Designing a minibinder against the F-ATPase delta subunit of Strongyloidea

The site on the F-ATPase delta subunit of Strongyloidea posed a problem of mixed chemistry. Nonpolar side chains from its helices and strands lay close to glutamates and serines, so a binder had to cover greasy surface without leaving polar groups stripped of water and unpaired. The starting binder was a helical protein of 69 residues. All structures and binding outcomes described here were computed, and none was measured.

Target sequence: MQFLWIWFGVTRWHCHEASFEAFYNNAVVKQVDVPTLAGMVGVLANHVPTIGVLKPGVVTVTDMEGKVFKLFVSSGTLSVNIDGTCQVLAEEAVKVEDIDQNAARAELEAAQRATVDGSDLSKAEASIRVEVADALLKAATGQQ

Starting binder: NIIIKIIERILSRKPSKYIRKKAEKLLKELKEGKIKDEKEAKEFAKHIIAAAILYNTTGYRLLKEDLDD

Folding the sequences together gives this model.
């Protein structure tokens, strides 16, 4: 009987100020799937209160009709409140449709090459690049 | 520590103003000892790397921040 109310937005950073743009503002949805440091969290109505830190990956919003909306996020926070509200605040977010697949593929390939060659420092950075670029390409191609 | 060195390497490549500001803020916090957990520091570095990749692969909202000056 309880509905899941979502507030999902992204901060914009200007030279002097932060502003906010909402993808969802007090909307009723069936489910939100959020990539967190503790793993993928599926939020339904009556989900226990929680606070999470987002990691690079896809946030999926399923509306009451079963239609899905997907955003790739770089970081942010998830707040699930006892009153049936859920807040997702991303620092950077793009629609999966806006990802340049060729650029994402090129980044993944460059990162993979860097994991096998170079200093320990270069390889450590490259390993992070592979993780992010792989998630990004999968988001762009629908292979999540 | 290796996370500090990764951030310094990112800055040496002269990234966009947006990425530079994020990296400089994290570097300051790491050097001041405000982030003591190595796993937490790695996740913040991952965030900066992810933002840089998004900047280069979408060109979307990140570019508008620097243009609204």
């Amino acid at each position: 009987m309880q509905f899941l109310w979502i507030w999902f937005g992204v901060t914009r950073w200007h030279c002097h100020e932060a502003s906010f743009e909402a993808f969802y503002n007090n909307a009723v949805v069936k489910q939100v799937d959020v990539p967190t440091l503790a793993g993928m969290v599926g939020v339904l109505a009556n989900h226990v209160p929680t606070i999470g830190v987002l990691k690079p990956g896809v946030v999926t919003v399923t509306d009451m009709e079963g239609k899905v909306f997907k955003l790739f996020v770089s970081s942010g926070t998830l707040s699930v409140n006892i009153d049936g509200t859920c807040q997702v605040l991303a620092e950077e977010a793009v629609k999966v449709e806006d990802i340049d697949q060729n650029a994402a593929r090129a980044e993944l390939e460059a990162a993979q090459r860097a994991t096998v060659d170079g200093s320990d420092l270069s390889k450590a950075e490259a390993s992070i690049r592979v993780e992010v670029a792989d998630a990004l390409l999968k988001a762009a191609t629908g292979q999540q | 520590n290796i996370i500090i060195k990764i951030i310094e390497r990112i800055l040496s490549r002269k990234p966009s103003k947006y990425i530079r500001k994020k990296a400089e803020k994290l570097l300051k916090e790491l050097k001041e000892g405000k982030i003591k957990d190595e796993k937490e520091a790695k996740e913040f570095a991952k965030h900066i790397i992810a933002a840089a990749i998004l900047y280069n692969t979408t060109g979307y909202r990140l570019l508008k921040e620097d243009l609204d000056d």

In the starting model, the binder's first helix lay against target Leu121 and Ala124, with binder Arg9 and Arg13 forming salt bridges to target Glu125. From the second helix, Tyr18 hydrogen-bonded to target Glu92, and Lys22 paired with target Glu91 and Glu92. The third helix ran across the largely nonpolar surface around target Pro56, Phe72, Ile128, Val132 and Leu136. Each design was made from the best sequence up to that point, called the parent sequence.

The I6D+T57F design was built from the starting sequence and was predicted to be much the weaker binder. Binder Ile6 had rested on target Leu121, Ala124 and Glu125, and binder Thr57 on target Ala103 and Leu136. The mutant could not be placed reliably, so its contacts were unknown. An aspartate beside target Glu125 could have exchanged packing for repulsion, but neither mutation was tested alone.

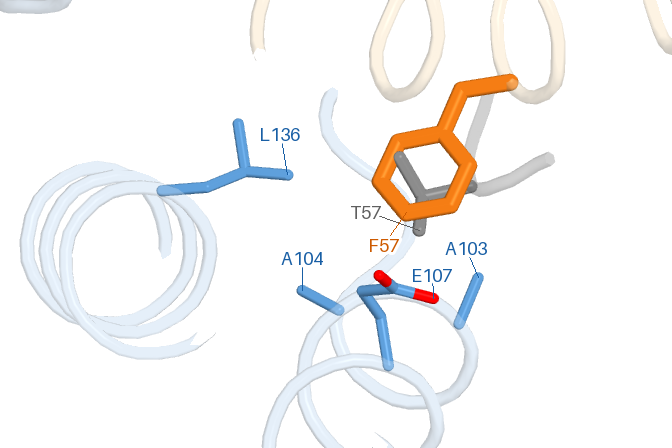
T57F is shown with the old side chain in gray, the new one in orange, and target Ala103, Ala104, Glu107 and Leu136 in blue. Here and below, any dashes link polar atoms that lie close in one sampled model; the text follows the consensus of the predictions, so the two can differ.

The binder with E43G+L62F+E65I was predicted to underperform the parent sequence. Binder Glu43 had touched target Leu37, and binder Leu62 target Glu92, whereas none of the new residues held a lasting contact. The lost packing may have mattered, as may glycine's tendency to loosen a helix.

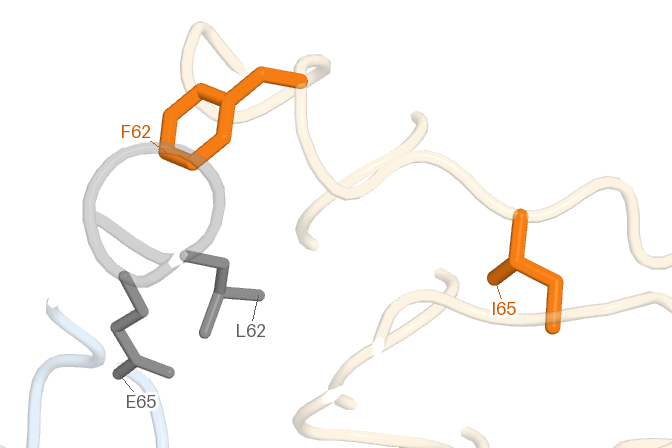
L62F+E65I is shown with the old binder laid onto the new pose and no target residue near enough to draw.

In simulations of the complex, the K21I+I53H design bound far less favorably than the parent sequence. Binder position 21 stayed clear of the target, while His53 kept the isoleucine's contacts with target Glu107 and Val132 and added Leu136. The contacts alone did not explain the drop, though burying a polar ring among nonpolar side chains may have been costly.

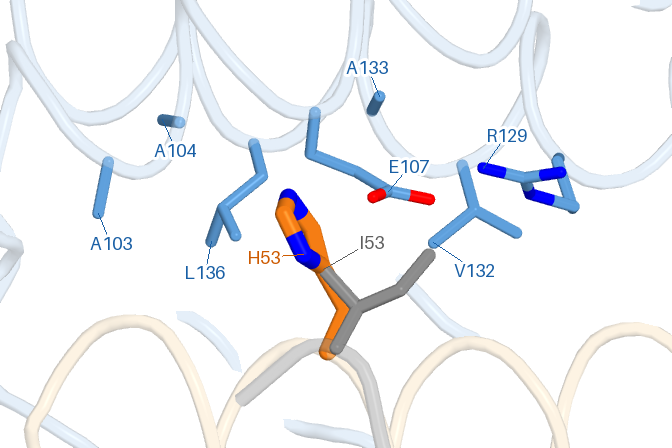
I53H is shown among target residues including Glu107, Val132 and Leu136.

Here R9H+D68Y lowered predicted binding. Binder His9 still touched target Leu121 but lacked the arginine's hydrogen bond to Ser122 and salt bridge to Glu125. Binder Tyr68 only grazed target Arg12. Histidine, shorter and mostly uncharged, was probably a poor substitute beside the glutamate.

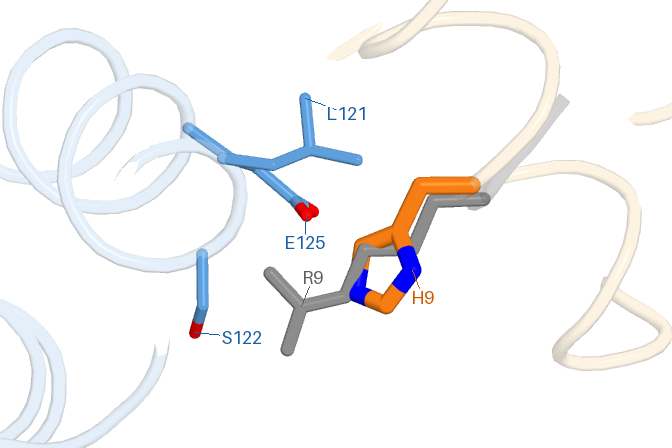
R9H is shown with target Leu121, Ser122 and Glu125.

The K46A+T57W design, built from the parent sequence, was predicted to be the stronger binder. Binder Trp57 lost the threonine's backbone hydrogen bond to target Asp100, but extended its packing from target Ala103 and Leu136 to Ile99 and Ala104. Binder Ala46 stayed on target Pro56 and gave up the lysine's contact with Ile128 and salt bridge to Glu131. Wider nonpolar coverage may have outweighed these losses, though the credit could not be divided. Both mutations were carried forward.

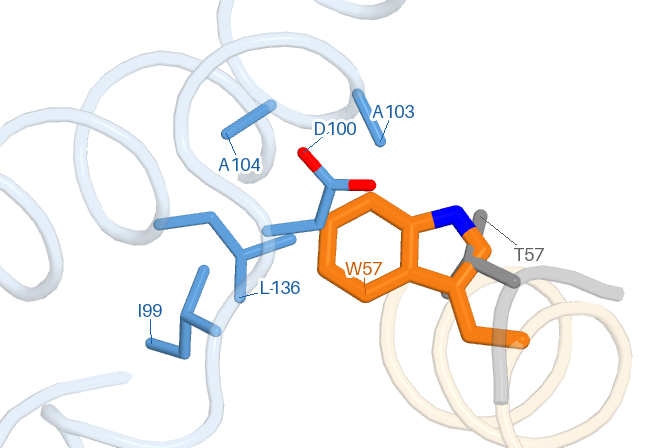
T57W is shown with target Ile99, Asp100, Ala103, Ala104 and Leu136, the old binder laid onto the new pose.

The binder with K17N+K22H+K39F was expected to fall short of the new parent sequence. Binder His22 leaned on target Trp13 in place of the lysine's salt bridges to Glu91 and Glu92. Binder Asn17 lost a hydrogen bond to target His16, binder Phe39 found no partner, and the pose moved. Removing positive charge from the acidic pair was a plausible cause.

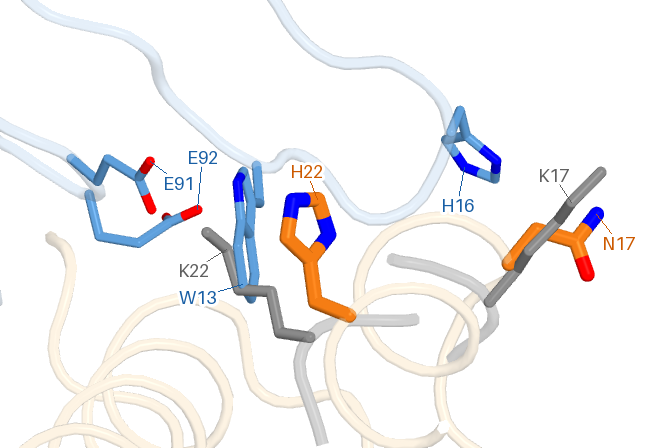
K22H+K17N is shown with target Trp13, His16, Glu91 and Glu92.

In the modelled complex, K5R+R13K+L54H bound far less favorably than the parent sequence. Binder Arg5 and Lys13 preserved the contacts with target Leu121 and Glu125, respectively. Binder His54, however, lost the leucine's packing against target Phe72 and Glu92, and the binder shifted. Since the other mutations were conservative, losing the leucine seemed the likeliest cause.

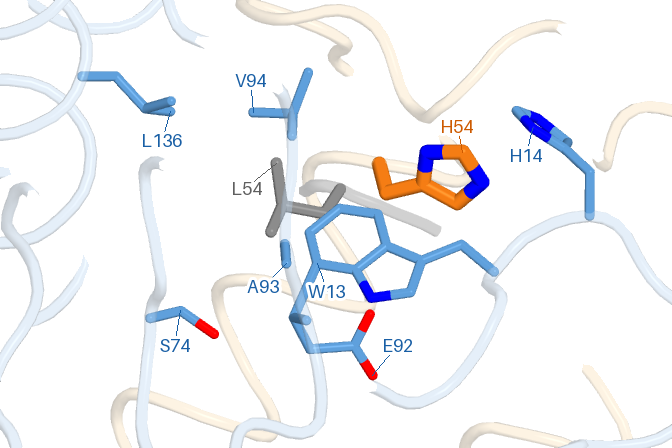
L54H is shown with target residues including Ser74, Glu92, Val94 and Leu136.

The K17R+I49L+Y60F mutations sharply lowered computed binding. Binder Leu49 held target Ile128 and Arg129 but no longer reached Val132. Binder Arg17 remained by target His16, and binder position 60 had no stable contact before or after. Elsewhere, binder Lys22 lost its salt bridge to target Glu92. Isoleucine's shape may have fitted better, but these modest changes did not fully explain so large a fall.

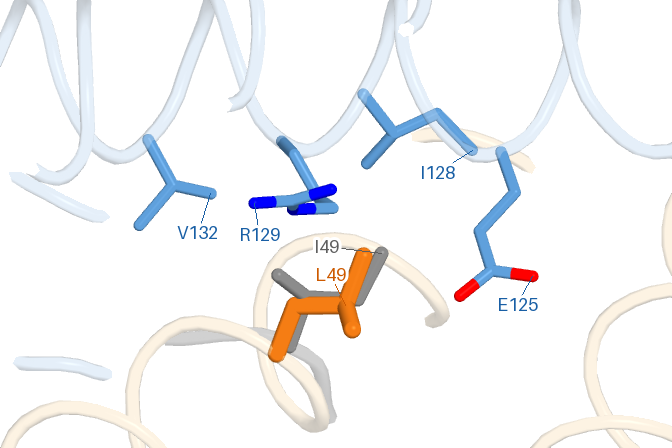
I49L is shown with target Glu125, Ile128, Arg129 and Val132.

Made from the same parent sequence, I10K+H47S+A51K was predicted to be a far weaker binder. Binder Lys10 gained a salt bridge to target Glu91, binder Lys51 lay against target Glu91 and Glu92, and binder Ser47 lost the histidine's hydrogen bond to Glu92. The pose changed, breaking the bonds from binder Arg13 to target Glu125 and from binder Tyr18 to target Glu92. The lysines suited the local charge but may have crowded out existing pairings.

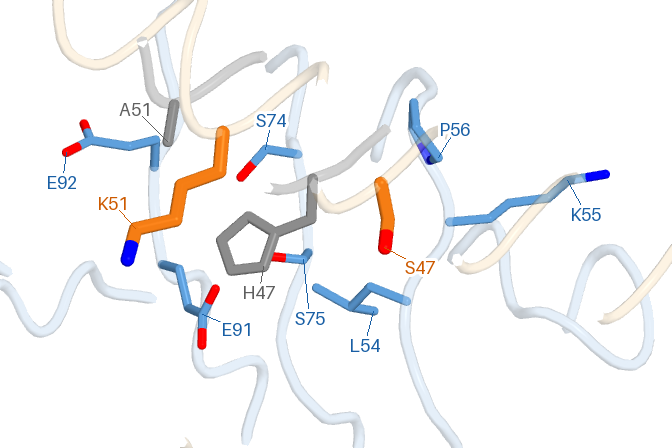
H47S+A51K is shown with target residues including Pro56, Ser75, Glu91 and Glu92.

The binder with K42R+H47A+I53L was predicted to outbind the parent sequence. Binder Arg42 kept the lysine's packing on target Ile128 and added a hydrogen bond to Ser127 and a salt bridge to Glu131, as its broad guanidinium group allows. Binder Ala47 gave up the hydrogen bond to target Glu92 and only brushed the surface, while binder Leu53 retained target Glu107 and Leu136. The arginine's bonds, or relief from burying a histidine, could have produced the gain. All three mutations were carried forward.

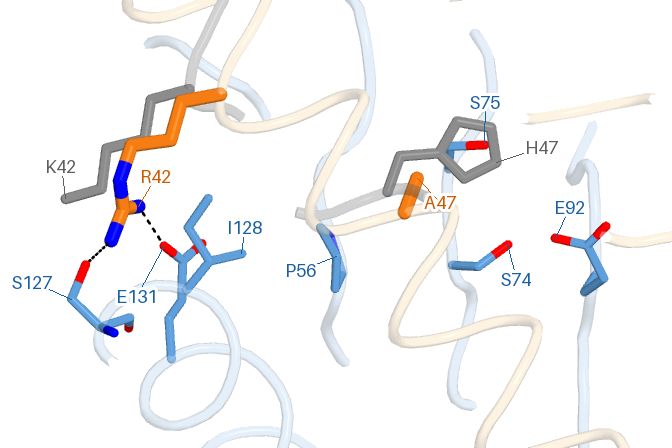
H47A+K42R is shown with target residues including Ser74, Ser75, Ser127, Ile128 and Glu131.

In simulations, W57V+L63S bound about as favorably as the new parent sequence, which was retained. Binder Val57 covered target Ala103, Ala104 and Leu136 as tryptophan had, while also reaching Ile99 and restoring the backbone hydrogen bond to Asp100. Binder Ser63 lost the leucine's contact with target Trp13. A large ring was apparently unnecessary at binder position 57.

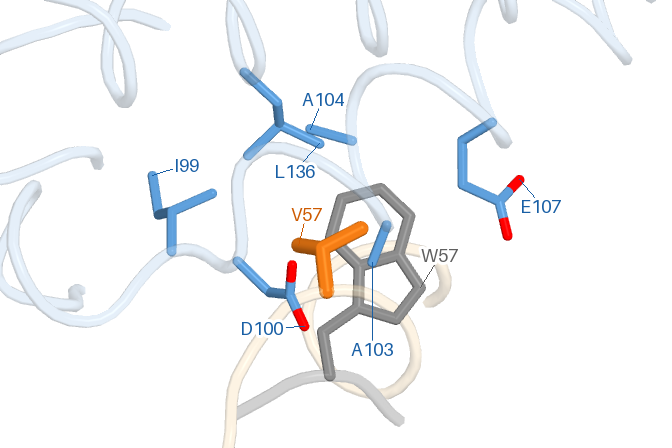
W57V is shown with target Ile99, Asp100, Ala103, Ala104, Glu107 and Leu136.

Here E43N+L63S kept predicted binding steady and was not adopted. Binder Asn43 stayed against target Leu37 and Lys55, removed a negative charge near target Glu131, and hydrogen-bonded to the backbone of target Leu54. Binder Ser63 and Tyr18 both lost touch with target Trp13. These changes were either minor or offset one another.

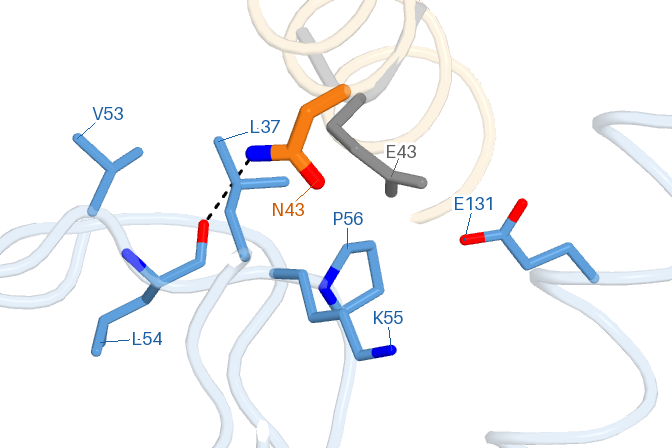
E43N is shown with target residues including Leu37, Leu54, Lys55 and Glu131.

The W57V+E65D design was computed to be neither stronger nor weaker than the parent sequence, which stayed in place. Binder Val57 repeated its nonpolar packing and backbone bond to target Asp100, and neither acid at binder position 65 engaged the target. This strengthened the inference that valine could stand in for tryptophan.

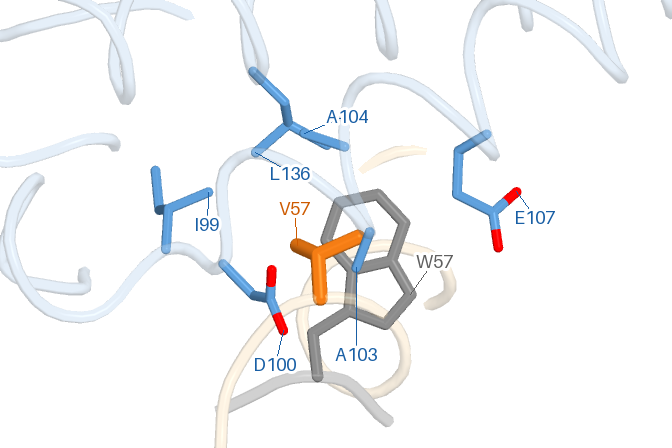
W57V is shown beside target residues including Ile99, Asp100, Ala103 and Leu136.

The binder with A46R+W57V roughly matched the parent sequence in predicted binding and did not replace it. Where alanine had touched only target Pro56, binder Arg46 also reached Ile128 and Val132 and paired with Glu131. Binder Val57 behaved as before. The pose shifted and other contacts went, including that of binder Glu40 with target Leu37, which may have cancelled any benefit.

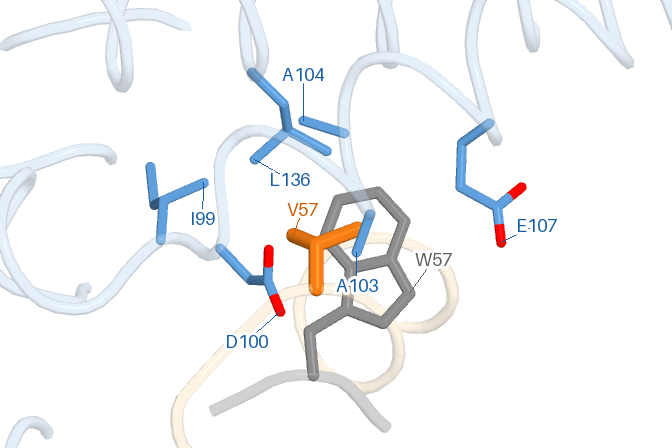
W57V is shown near target residues including Ala103, Ala104, Glu107 and Leu136.

When the complex was simulated, R42W+L54N+Y60N bound far less favorably than the parent sequence. Binder Trp42 stayed on target Ile128 but offered Glu131 a hydrogen bond in place of a salt bridge. Binder Asn54 left target Phe72 and only skimmed Val94, and binder position 60 remained marginal. The lost charge and the lost nonpolar packing could both have contributed.

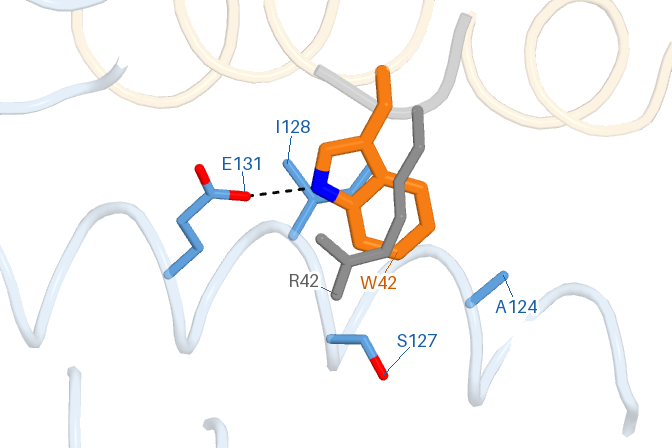
R42W is shown with target Ala124, Ser127, Ile128 and Glu131.

The K22R+L54H+L62I mutations lowered modelled binding. Binder Arg22 kept a salt bridge to target Glu92 but met Glu91 through its backbone, and binder position 62 stayed out of contact. Binder His54 retained target Val94, left Phe72 and hydrogen-bonded to Glu92, which binder Tyr18 released as the pose moved. A polar bond apparently did not make up for the leucine's fit.

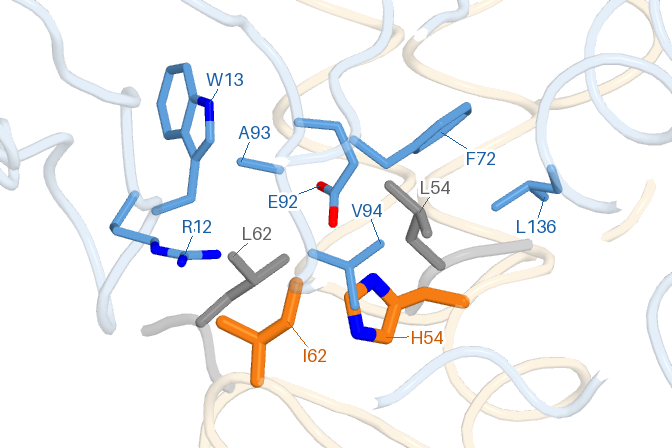
L54H+L62I is shown with target residues including Phe72, Glu92, Val94 and Leu136.

Built from the parent sequence, K5I+L63N was predicted to be the weaker binder. Binder Ile5 touched target Leu121 as lysine had, and binder Asn63 lost target Trp13. Serine at position 63 had lost that contact without evident harm, so this was an insufficient explanation. More may have depended on binder Tyr18 and Lys22 losing their bonds to target Glu92.

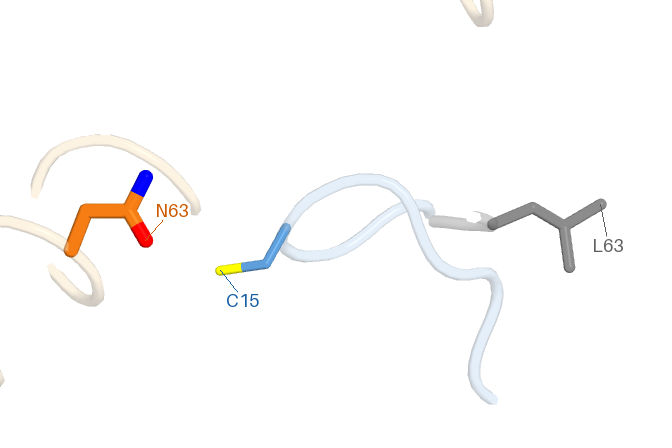
L63N is shown with target Cys15, the old binder laid onto the new pose.

The binder with R42A+A50L+L63K was expected to underperform the parent sequence. Binder Ala42 lost the arginine's bonds to target Ser127 and Glu131, and binder Lys63 left target Trp13. Binder Leu50 reached target Phe72 and Leu136, among others, where alanine had sat on Pro56 and Ser74. In the shifted pose, however, binder Leu54 and Leu53 lost Phe72 and Leu136, respectively, suggesting that the larger side chain displaced its neighbors.

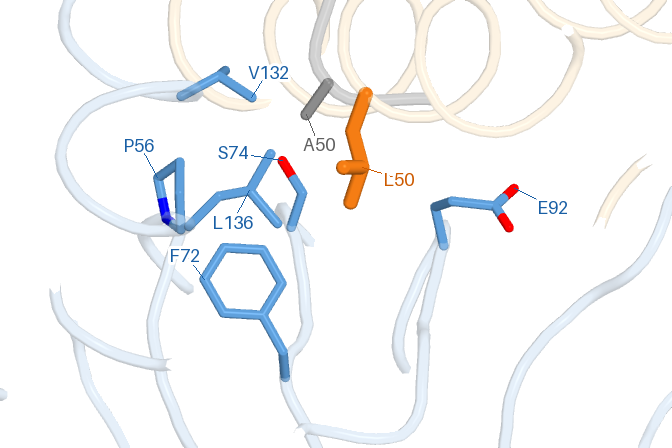
A50L is shown with target Pro56, Phe72, Ser74, Glu92, Val132 and Leu136.

The best design overall carried K42R+K46A+H47A+I53L+T57W. It was predicted to bind far better than the starting sequence, with a confidently modelled interface.

Final binder: NIIIKIIERILSRKPSKYIRKKAEKLLKELKEGKIKDEKEAREFAAAIIAAALLYNWTGYRLLKEDLDD

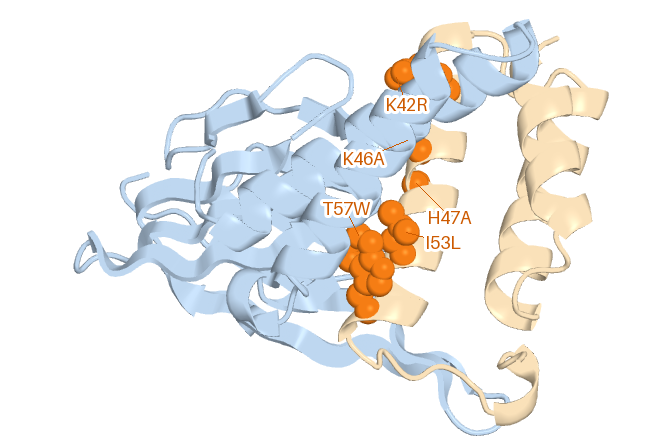
The whole final complex is shown with the target in pale blue, the binder in pale orange, and the side chains that differ from the start as orange spheres.

The predictions favored a binder whose third helix presented a closely fitted nonpolar face: Ile49 on target Ile128 and Val132, Leu53 on target Leu136, Leu54 on target Phe72 and Val94, and tryptophan or valine at position 57 on target Ala103 and Ala104. Alanine served at binder positions 46, 47, 50 and 51, although position 46 also accepted arginine. Around that face, they favored partners for the target's glutamates: binder Arg9 and Arg13 for Glu125, binder Arg42 for Glu131, binder Lys22 for Glu91 and Glu92, and binder Tyr18 for Glu92.

Because mutations came in groups, the cautions remained inferences. The predictions disfavored designs with polar side chains at binder positions 53 or 54, an acid at 6, glycine at 43, added bulk at 50 or 51, or no positive charge at 9, 22 or 42. They favored keeping binder Tyr18 and Lys22 bonded to target Glu92 over gaining new contacts at the expense of those bonds.